Scientist: The target is a carrier domain-containing protein, or possibly one domain of it, and the binder is an antibody Fv.

Target: MERNEVLEQLQGIFRSVLNEPELQLNFDMSTNDIDNWDSITNMTIISEIESRYGIHFKMRDIIKSKNVGDMCDVIIRNS

Starting design: VH: QVQLVQSGAEVKKPGASVKVSCKAFGYDFTTQTLHWVRQAPGQGLEWVGWIKPKNGKTNYAQKFQGRVTMTRDTSISTAYMELSRLRSDDTAVYYCARGFFNFFTGLIWGQGTMVTVSS VL: DIQMTQSPSSVSASVGDRVTIACRASESIFYLPNWYQQRPGKAPQLLIMAEDILHSGVPSRFSGSGSGTDFTLTINSLQPEDFATYYCQQISTSAVTFGGGTKLEIK

Predicted structure:
């Protein structure tokens, strides 16, 4: 599974959960770059990722993630 | 070597305003949320609010709504907190604290600024 | 808003003791709280990140646990440098809330 494929799929999830249909996601983005990405919407994003990929995020992996790129790498590592 | 360096102690009279500065070193100032937290003498920690340096968005604790203004100047990597209509129970150490790229990771604190409000 | 209540407000203990400090949320929260240590005259320092993740350089004698509304900080085998005030912080909302603090004193 390629990093760019995961990014494109995450973009769909972020657009939907955050109600930001024009969002252009990139690997370097964090919660500071996306206003509607807060602790509440992050729970929904994580739940959607877990459902889509059939994986379980450990909170440790979420906390250590610095950006969207790190999230992609956690998904790849656990798929 | 992340460091937050705050302005010096202030003594103010009731009814005045105070503006505390917080200069960031050792990281990209625009990438992390900056919090302000105060601590009255002998008391616990009280969250005042946060600012996102990249776009200036703020979130203030309800208690301070209407009295606090948080701003920043990204050209000098500096955040500011201004508290108006001071009263004696605003006497506290005011800390700025940097979050990480998300709000889950906890805070790294500046040295604090003592603000004393007395007649 | 979620209120965080710490207990006890202070505790006396000896070097080598095991100490637990409680933090209770006013409603069920999804994420384990952060924990901070504050020595007299100093700024608070991050001790434990959410989900019992020790901050860099924090000794393994510190641990956090809990779920729902009830959370604890445990210090095994207290050292002289551990006598300080400890605060919990909830992170489940965009507003930040601290517990009232627990002062750990030498017996």
């Amino acid at each position: 599974m390629e990093r760019n494929e995961v990014l494109e799929q995450l973009q769909g999830i972020f657009r939907s959960v955050l109600n930001e249909p024009e969002l252009q996601l990139n690997f370097d983005m964090s919660t500071n770059d996306i206003d509607n990405w807060d602790s509440i919407t992050n729970m929904t994003i994580i739940s959607e990722i877990e459902s889509r990929y059939g994986i379980h995020f450990k909170m440790r992996d979420i906390i250590k993630s610095k950006n969207v790129g790190d999230m992609c790498d956690v998904i790849i590592r656990n798929s | 070597q992340v460091q937050l360096v705050q302005s010096g102690a202030e003594v103010k009279k009731p009814g005045a305003s105070v503006k505390v500065s917080c200069k960031a070193f050792g990281y990209d100032f625009t990438t992390q949320t900056l919090h302000w937290v105060r601590q009255a003498p002998g008391q616990g920690l009280e969250w005042v609010g946060w600012i996102k340096p990249k776009n200036g968005k703020t979130n203030y604790a309800q208690k301070f709504q209407g009295r606090v203004t948080m701003t920043r100047d990204t050209s000098i990597s500096t955040a500011y907190m201004e508290l108006s209509r001071l009263r004696s129970d605003d006497t506290a150490v005011y800390y700025c604290a940097r979050g990480f790229f998300n709000f889950f990771t906890g805070l790294i604190w500046g040295q604090g600024t003592m603000v004393t409000v007395s007649s | 808003d979620i209120q965080m209540t710490q207990s006890p407000s202070s505790v006396s203990a000896s070097v080598g003791d095991r100490v637990t400090i409680a933090c209770r949320a006013s409603e069920s929260i999804f994420y384990l709280p952060n924990w901070y240590q504050q020595r007299p005259g100093k700024a608070p320092q991050l001790l434990i990140m959410a989900e019992d993740i020790l901050h860099s350089g924090v000794p393994s004698r510190f641990s956090g646990s809990g779920s729902g509304t009830d959370f604890t900080l445990t210090i095994n085998s207290l050292q002289p440098e551990d006598f300080a005030t400890y605060y919990c912080q909830q992170i489940s909302t965009s507003a930040v809330t601290f517990g009232g603090g627990t002062k750990l004193e030498i017996k």

Where is the site?

Colleague: It is a surface of helices and loops, spanning roughly S30 to I46 and M59 to K66. Target residues have no prefix, H: and L: mark the binder's heavy and light chains, and numbering is sequential along each chain. Structures and outcomes alike are computed, not measured, with each effect judged from the modelled interface.

Scientist: Is it true that F to I at position H:101, with N to Y at position H:102, would leave binding unaffected?

Colleague: Yes, predicted binding is essentially unaffected. H:F101 lies against S30, S65 and K66 and makes a backbone hydrogen bond to T31, while H:N102 bonds to the S65 backbone. Their replacements only graze the S65–K66 loop. New light-chain contacts with S39 and I63 may compensate. The starting design remains the reference, the best so far.

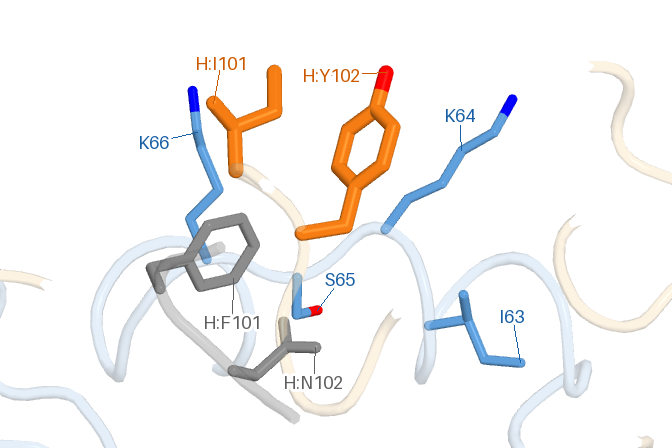
F to I at position H:101 and N to Y at position H:102 near target I63 to K66, with the old binder overlaid on the new pose, old side chains gray, new ones orange and target residues blue. Throughout, dashed lines are the polar contacts of just the one model drawn; the text follows the consensus of the predictions, so the two can differ.

Scientist: Does F to L at position H:103, with L to V at position L:32, weaken binding?

Colleague: No, it greatly strengthens predicted binding. H:L103 keeps the phenylalanine's contacts with T31 and D38, gives up S39 and adds a backbone hydrogen bond to T31. L:V32 meets M59, whereas the leucine has no steady partner. L:F30 also reaches I62, L:Y31 reaches S39, and L:A50 reaches I63. Smaller side chains may let the loops settle closer, though neither substitution can take the credit alone. Both enter the reference.

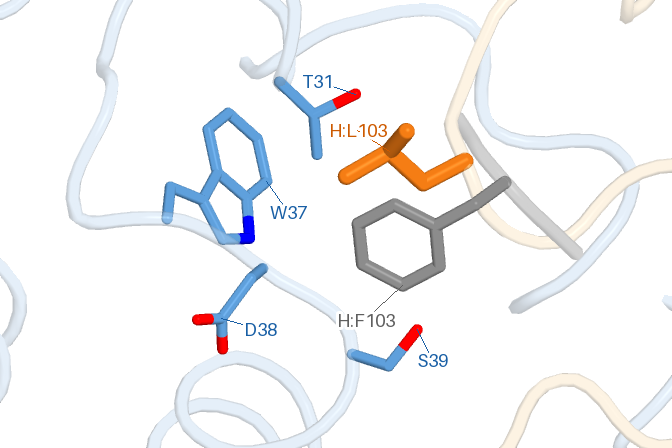
F to L at position H:103, beside target T31, W37, D38 and S39.

Scientist: What consequence does I to Q at position L:91 have for binding?

Colleague: Modelled binding becomes weaker. L:I91 makes a backbone hydrogen bond to S39, which glutamine merely brushes. L:M49 and L:A50 also lose I63, and L:A50 loses M59. The nonpolar isoleucine may help position the surrounding loops, and it stays.

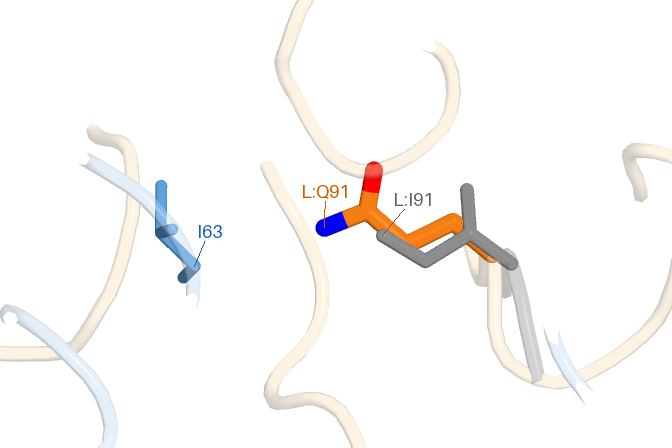
I to Q at position L:91, shown with target I63.

Scientist: Before I order K to R at position H:57 with F to N at position L:30, does the pair hurt binding?

Colleague: Yes, predicted binding suffers badly. In the reference, H:K57 rests against D35, and L:F30 covers M43, M59 and I62. The variant cannot be placed reliably, so its contacts are unknown. A small polar amide seems a poor match for that greasy patch, but this step cannot separate the substitutions. Neither is kept.

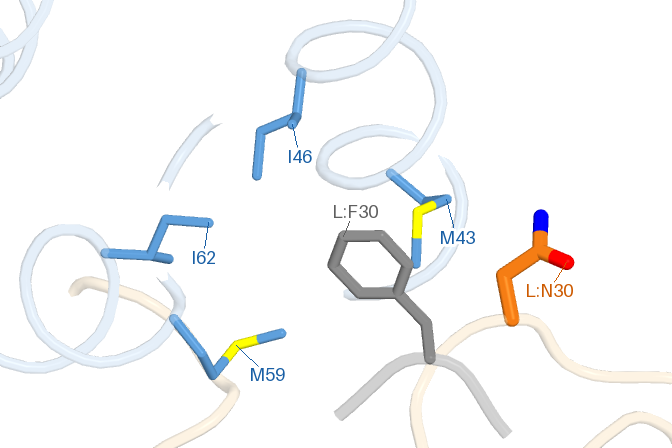
F to N at position L:30, with target M43, I46, M59 and I62.

Scientist: Would Y to R at position L:31 leave binding unaffected?

Colleague: No, binding is expected to drop sharply. L:Y31 sits against S39 and M43 and hydrogen-bonds to N42 and the S39 backbone. With arginine, no dependable arrangement emerges. A flexible, charged chain probably cannot reproduce the fit of a flat ring tipped with a hydroxyl. The tyrosine stays.

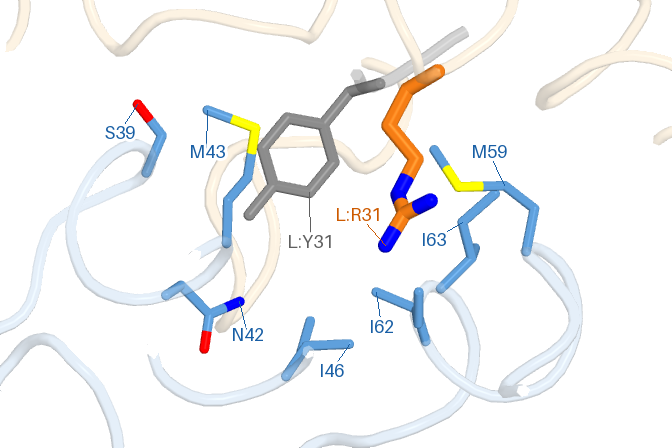
Y to R at position L:31, near target S39, N42, M43 and I62.

Scientist: Does Q to Y at position H:32, with Y to L at position L:31, weaken binding?

Colleague: Yes, severely, according to the prediction. H:Q32 only skims N32, whereas L:Y31 has its hydrogen bonds to lose, and leucine's side chain can form none. That makes the light-chain substitution the likelier cause, although it is not isolated and the variant's placement is uncertain. The reference stands.

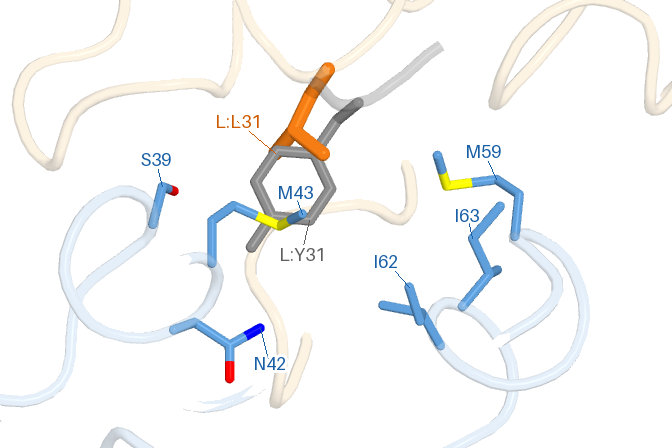
Y to L at position L:31, near target S39, N42, M43 and I62.

Scientist: What does F to T at position H:101 do to binding?

Colleague: Computed binding becomes weaker. The ring lies along K64 and K66. Threonine keeps K66 and gains a hydrogen bond to the I63 backbone, but loses K64. The lysines' long carbon stems may prefer a larger nonpolar partner. That would fit isoleucine being tolerated earlier, though alongside another substitution and with little contact. H:F101 stays.

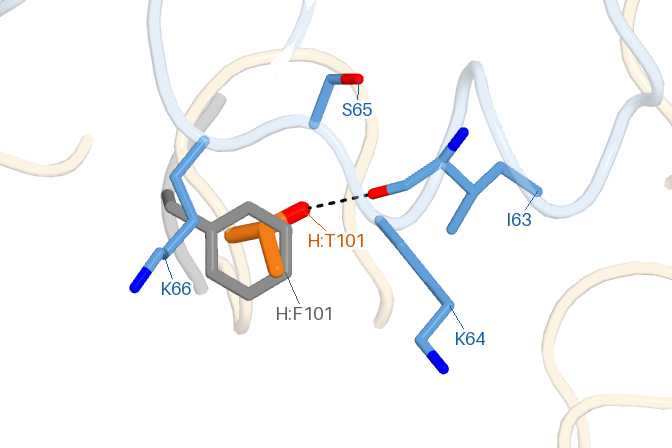
F to T at position H:101, beside target I63, K64, S65 and K66.

Scientist: Before F to I at position H:104 and F to M at position L:30 go on the order sheet together, do they hurt binding?

Colleague: Yes, modelled binding suffers greatly. In the reference, H:F104 contacts T31 and N42, and L:F30 contacts M43, M59 and I62. The variant has no trustworthy binding geometry. Both replacements are hydrophobic, which suggests that ring shape or size matters at one position at least. Neither is carried forward.

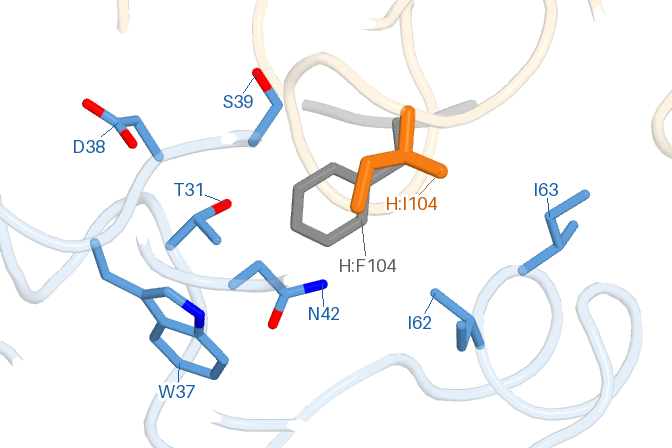
F to I at position H:104, with target T31, D38, S39 and N42.

Scientist: Is it true that Y to F at position L:31, with S to R at position L:92, would leave binding unaffected?

Colleague: No, predicted binding falls steeply. Phenylalanine lacks the hydroxyl that tyrosine can offer S39 and N42. Arginine adds bulk and charge where L:S92 lightly touches S39, I40 and M43. Either could be responsible, and the modelled complex is too uncertain to say which. The reference is unchanged.

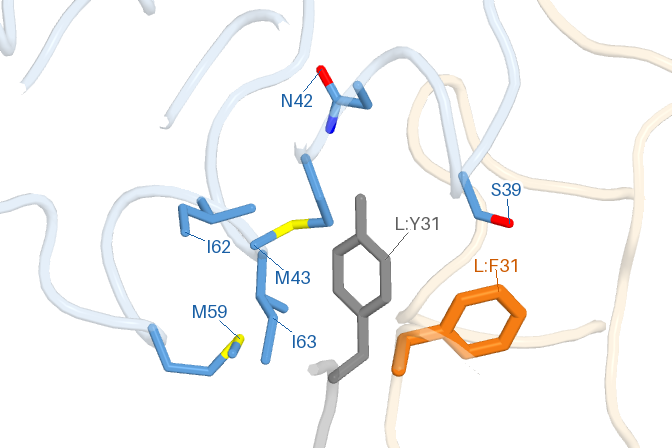
Y to F at position L:31, near target S39, N42, M43 and I62.

Scientist: Does T to S at position H:105 weaken binding?

Colleague: No, it strengthens it in the prediction. Both residues make only glancing contact with I63, so the gain seems indirect. H:N102 acquires hydrogen bonds to the backbone of I62 and I63, and H:F104 reaches D38. Removing a methyl group may let this heavy-chain loop seat better. H:S105 joins the reference.

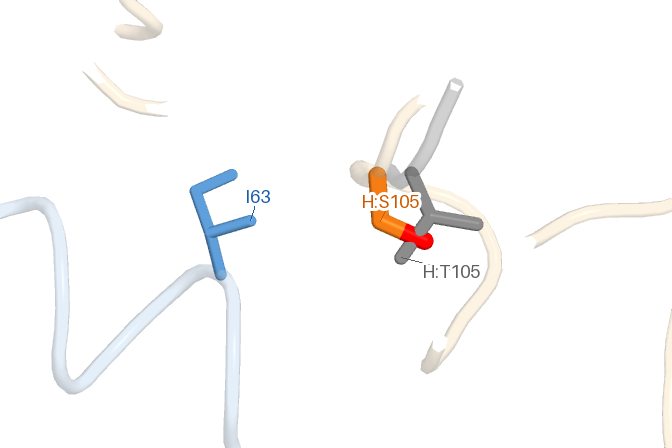
T to S at position H:105, beside target I63.

Scientist: What consequence does N to R at position H:55 have?

Colleague: Predicted binding becomes stronger. Asparagine hydrogen-bonds to D35, while arginine forms a salt bridge with it and lies against both D33 and D35. A long, positive side chain plausibly suits this acidic stretch. H:K52 gives up its own salt bridge to D35 but gains contact with T31 and a hydrogen bond to the W37 backbone, and H:K54 meets N32. H:R55 is carried forward.

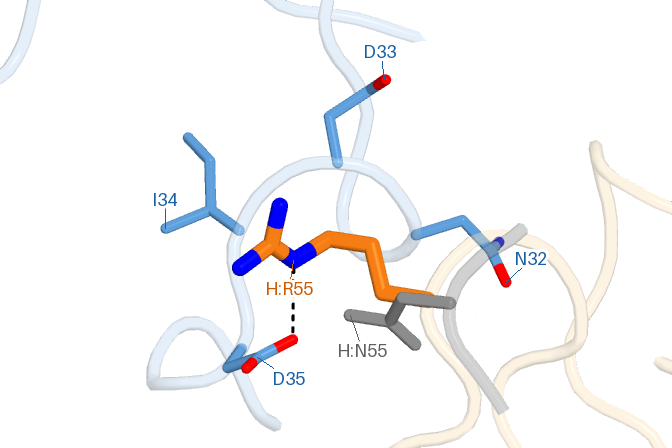
N to R at position H:55, beside target N32, D33, I34 and D35.

Scientist: Before I order F to I at position L:30, does it hurt binding?

Colleague: Yes, the predicted loss is large. The ring now spans M43, I46, M59 and I62, whereas isoleucine holds only M43. Farther away, H:F101 loses I63 and K64. The shorter, branched side chain apparently cannot bridge this hydrophobic patch, so L:F30 stays.

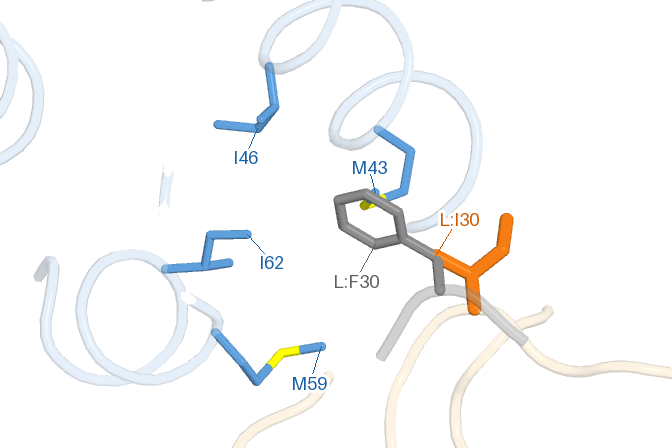
F to I at position L:30, with target M43, I46, M59 and I62.

Scientist: Would F to Q at position H:101, with Y to Q at position L:31, leave binding unaffected?

Colleague: No, computed binding drops a long way. H:Q101 keeps K64 and K66 and bonds to the K64 backbone, but loses I63. L:Q31 contacts only M59, giving up the tyrosine's hold on S39, N42, M43 and I62. H:F104 also shifts from T31 and D38 toward M43 and I62. The disruption looks greater at L:31, though both substitutions may contribute. Neither is kept.

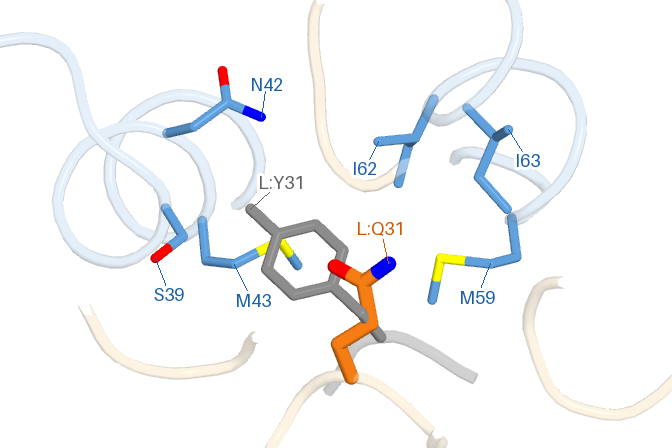
Y to Q at position L:31, near target S39, N42, M43, M59 and I62.

Scientist: Does F to G at position H:104 weaken binding?

Colleague: Yes, it is predicted to. The ring nestles among T31, D38, S39 and N42, while glycine has just a faint contact with I63. H:F101 also loses I63 and K64. Removing the side chain probably leaves a gap and loosens the loop. The reference keeps H:F104.

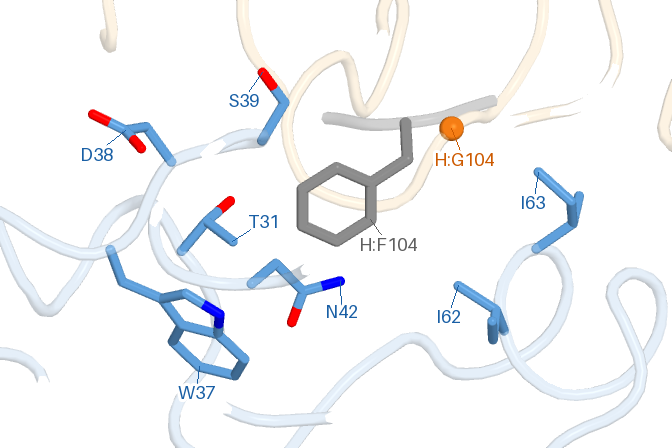
F to G at position H:104, with target T31, D38, S39, N42 and I63.

Scientist: What consequence does D to E at position L:52 have for binding?

Colleague: Essentially none is predicted. Both acids form a salt bridge with R60, although L:A50 loses its contact with that residue. The flexible arginine can presumably accommodate either length. L:D52 stays.

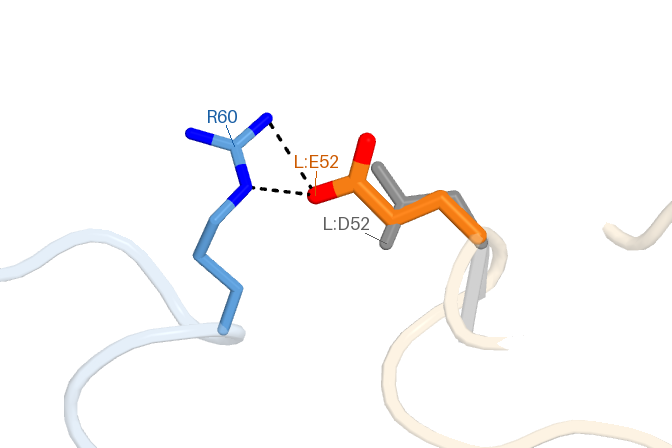
D to E at position L:52, beside target R60.

Scientist: Which design ranks best overall?

Colleague: The one combining F to L at position H:103, L to V at position L:32, T to S at position H:105 and N to R at position H:55. Its predicted binding is far better than the starting design's, and its interface is modelled with confidence.

Final design: VH: QVQLVQSGAEVKKPGASVKVSCKAFGYDFTTQTLHWVRQAPGQGLEWVGWIKPKRGKTNYAQKFQGRVTMTRDTSISTAYMELSRLRSDDTAVYYCARGFFNLFSGLIWGQGTMVTVSS VL: DIQMTQSPSSVSASVGDRVTIACRASESIFYVPNWYQQRPGKAPQLLIMAEDILHSGVPSRFSGSGSGTDFTLTINSLQPEDFATYYCQQISTSAVTFGGGTKLEIK

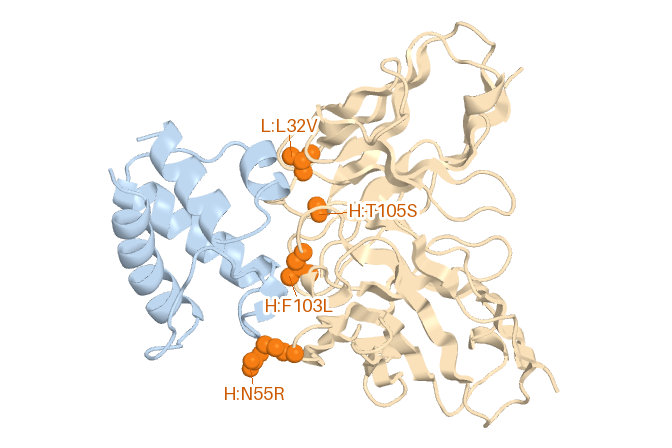
The whole final complex, with the target pale blue, the binder pale orange and side chains that differ from the start as orange spheres.

Scientist: So what does this target want from a binder?

Colleague: On the light chain, the predictions favor phenylalanine at L:30 across M43, I46, M59 and I62, and tyrosine at L:31 hydrogen-bonding to S39 and N42. They prefer isoleucine to glutamine at L:91, and accept either acid at L:52 opposite R60. Valine at L:32, against M59, and leucine at H:103, against T31 and D38, are favored as a pair.

On the heavy chain, they favor nonpolar bulk at H:101 and H:104, and a small serine at H:105, with H:N102 bonding to the target's backbone. Positive side chains face D33 and D35, notably arginine at H:55.

They argue against shrinking H:101 to threonine or H:104 to glycine, and above all against replacing L:F30 or L:Y31. Every variant that changes either ring, alone or in a pair, is predicted to bind far more weakly.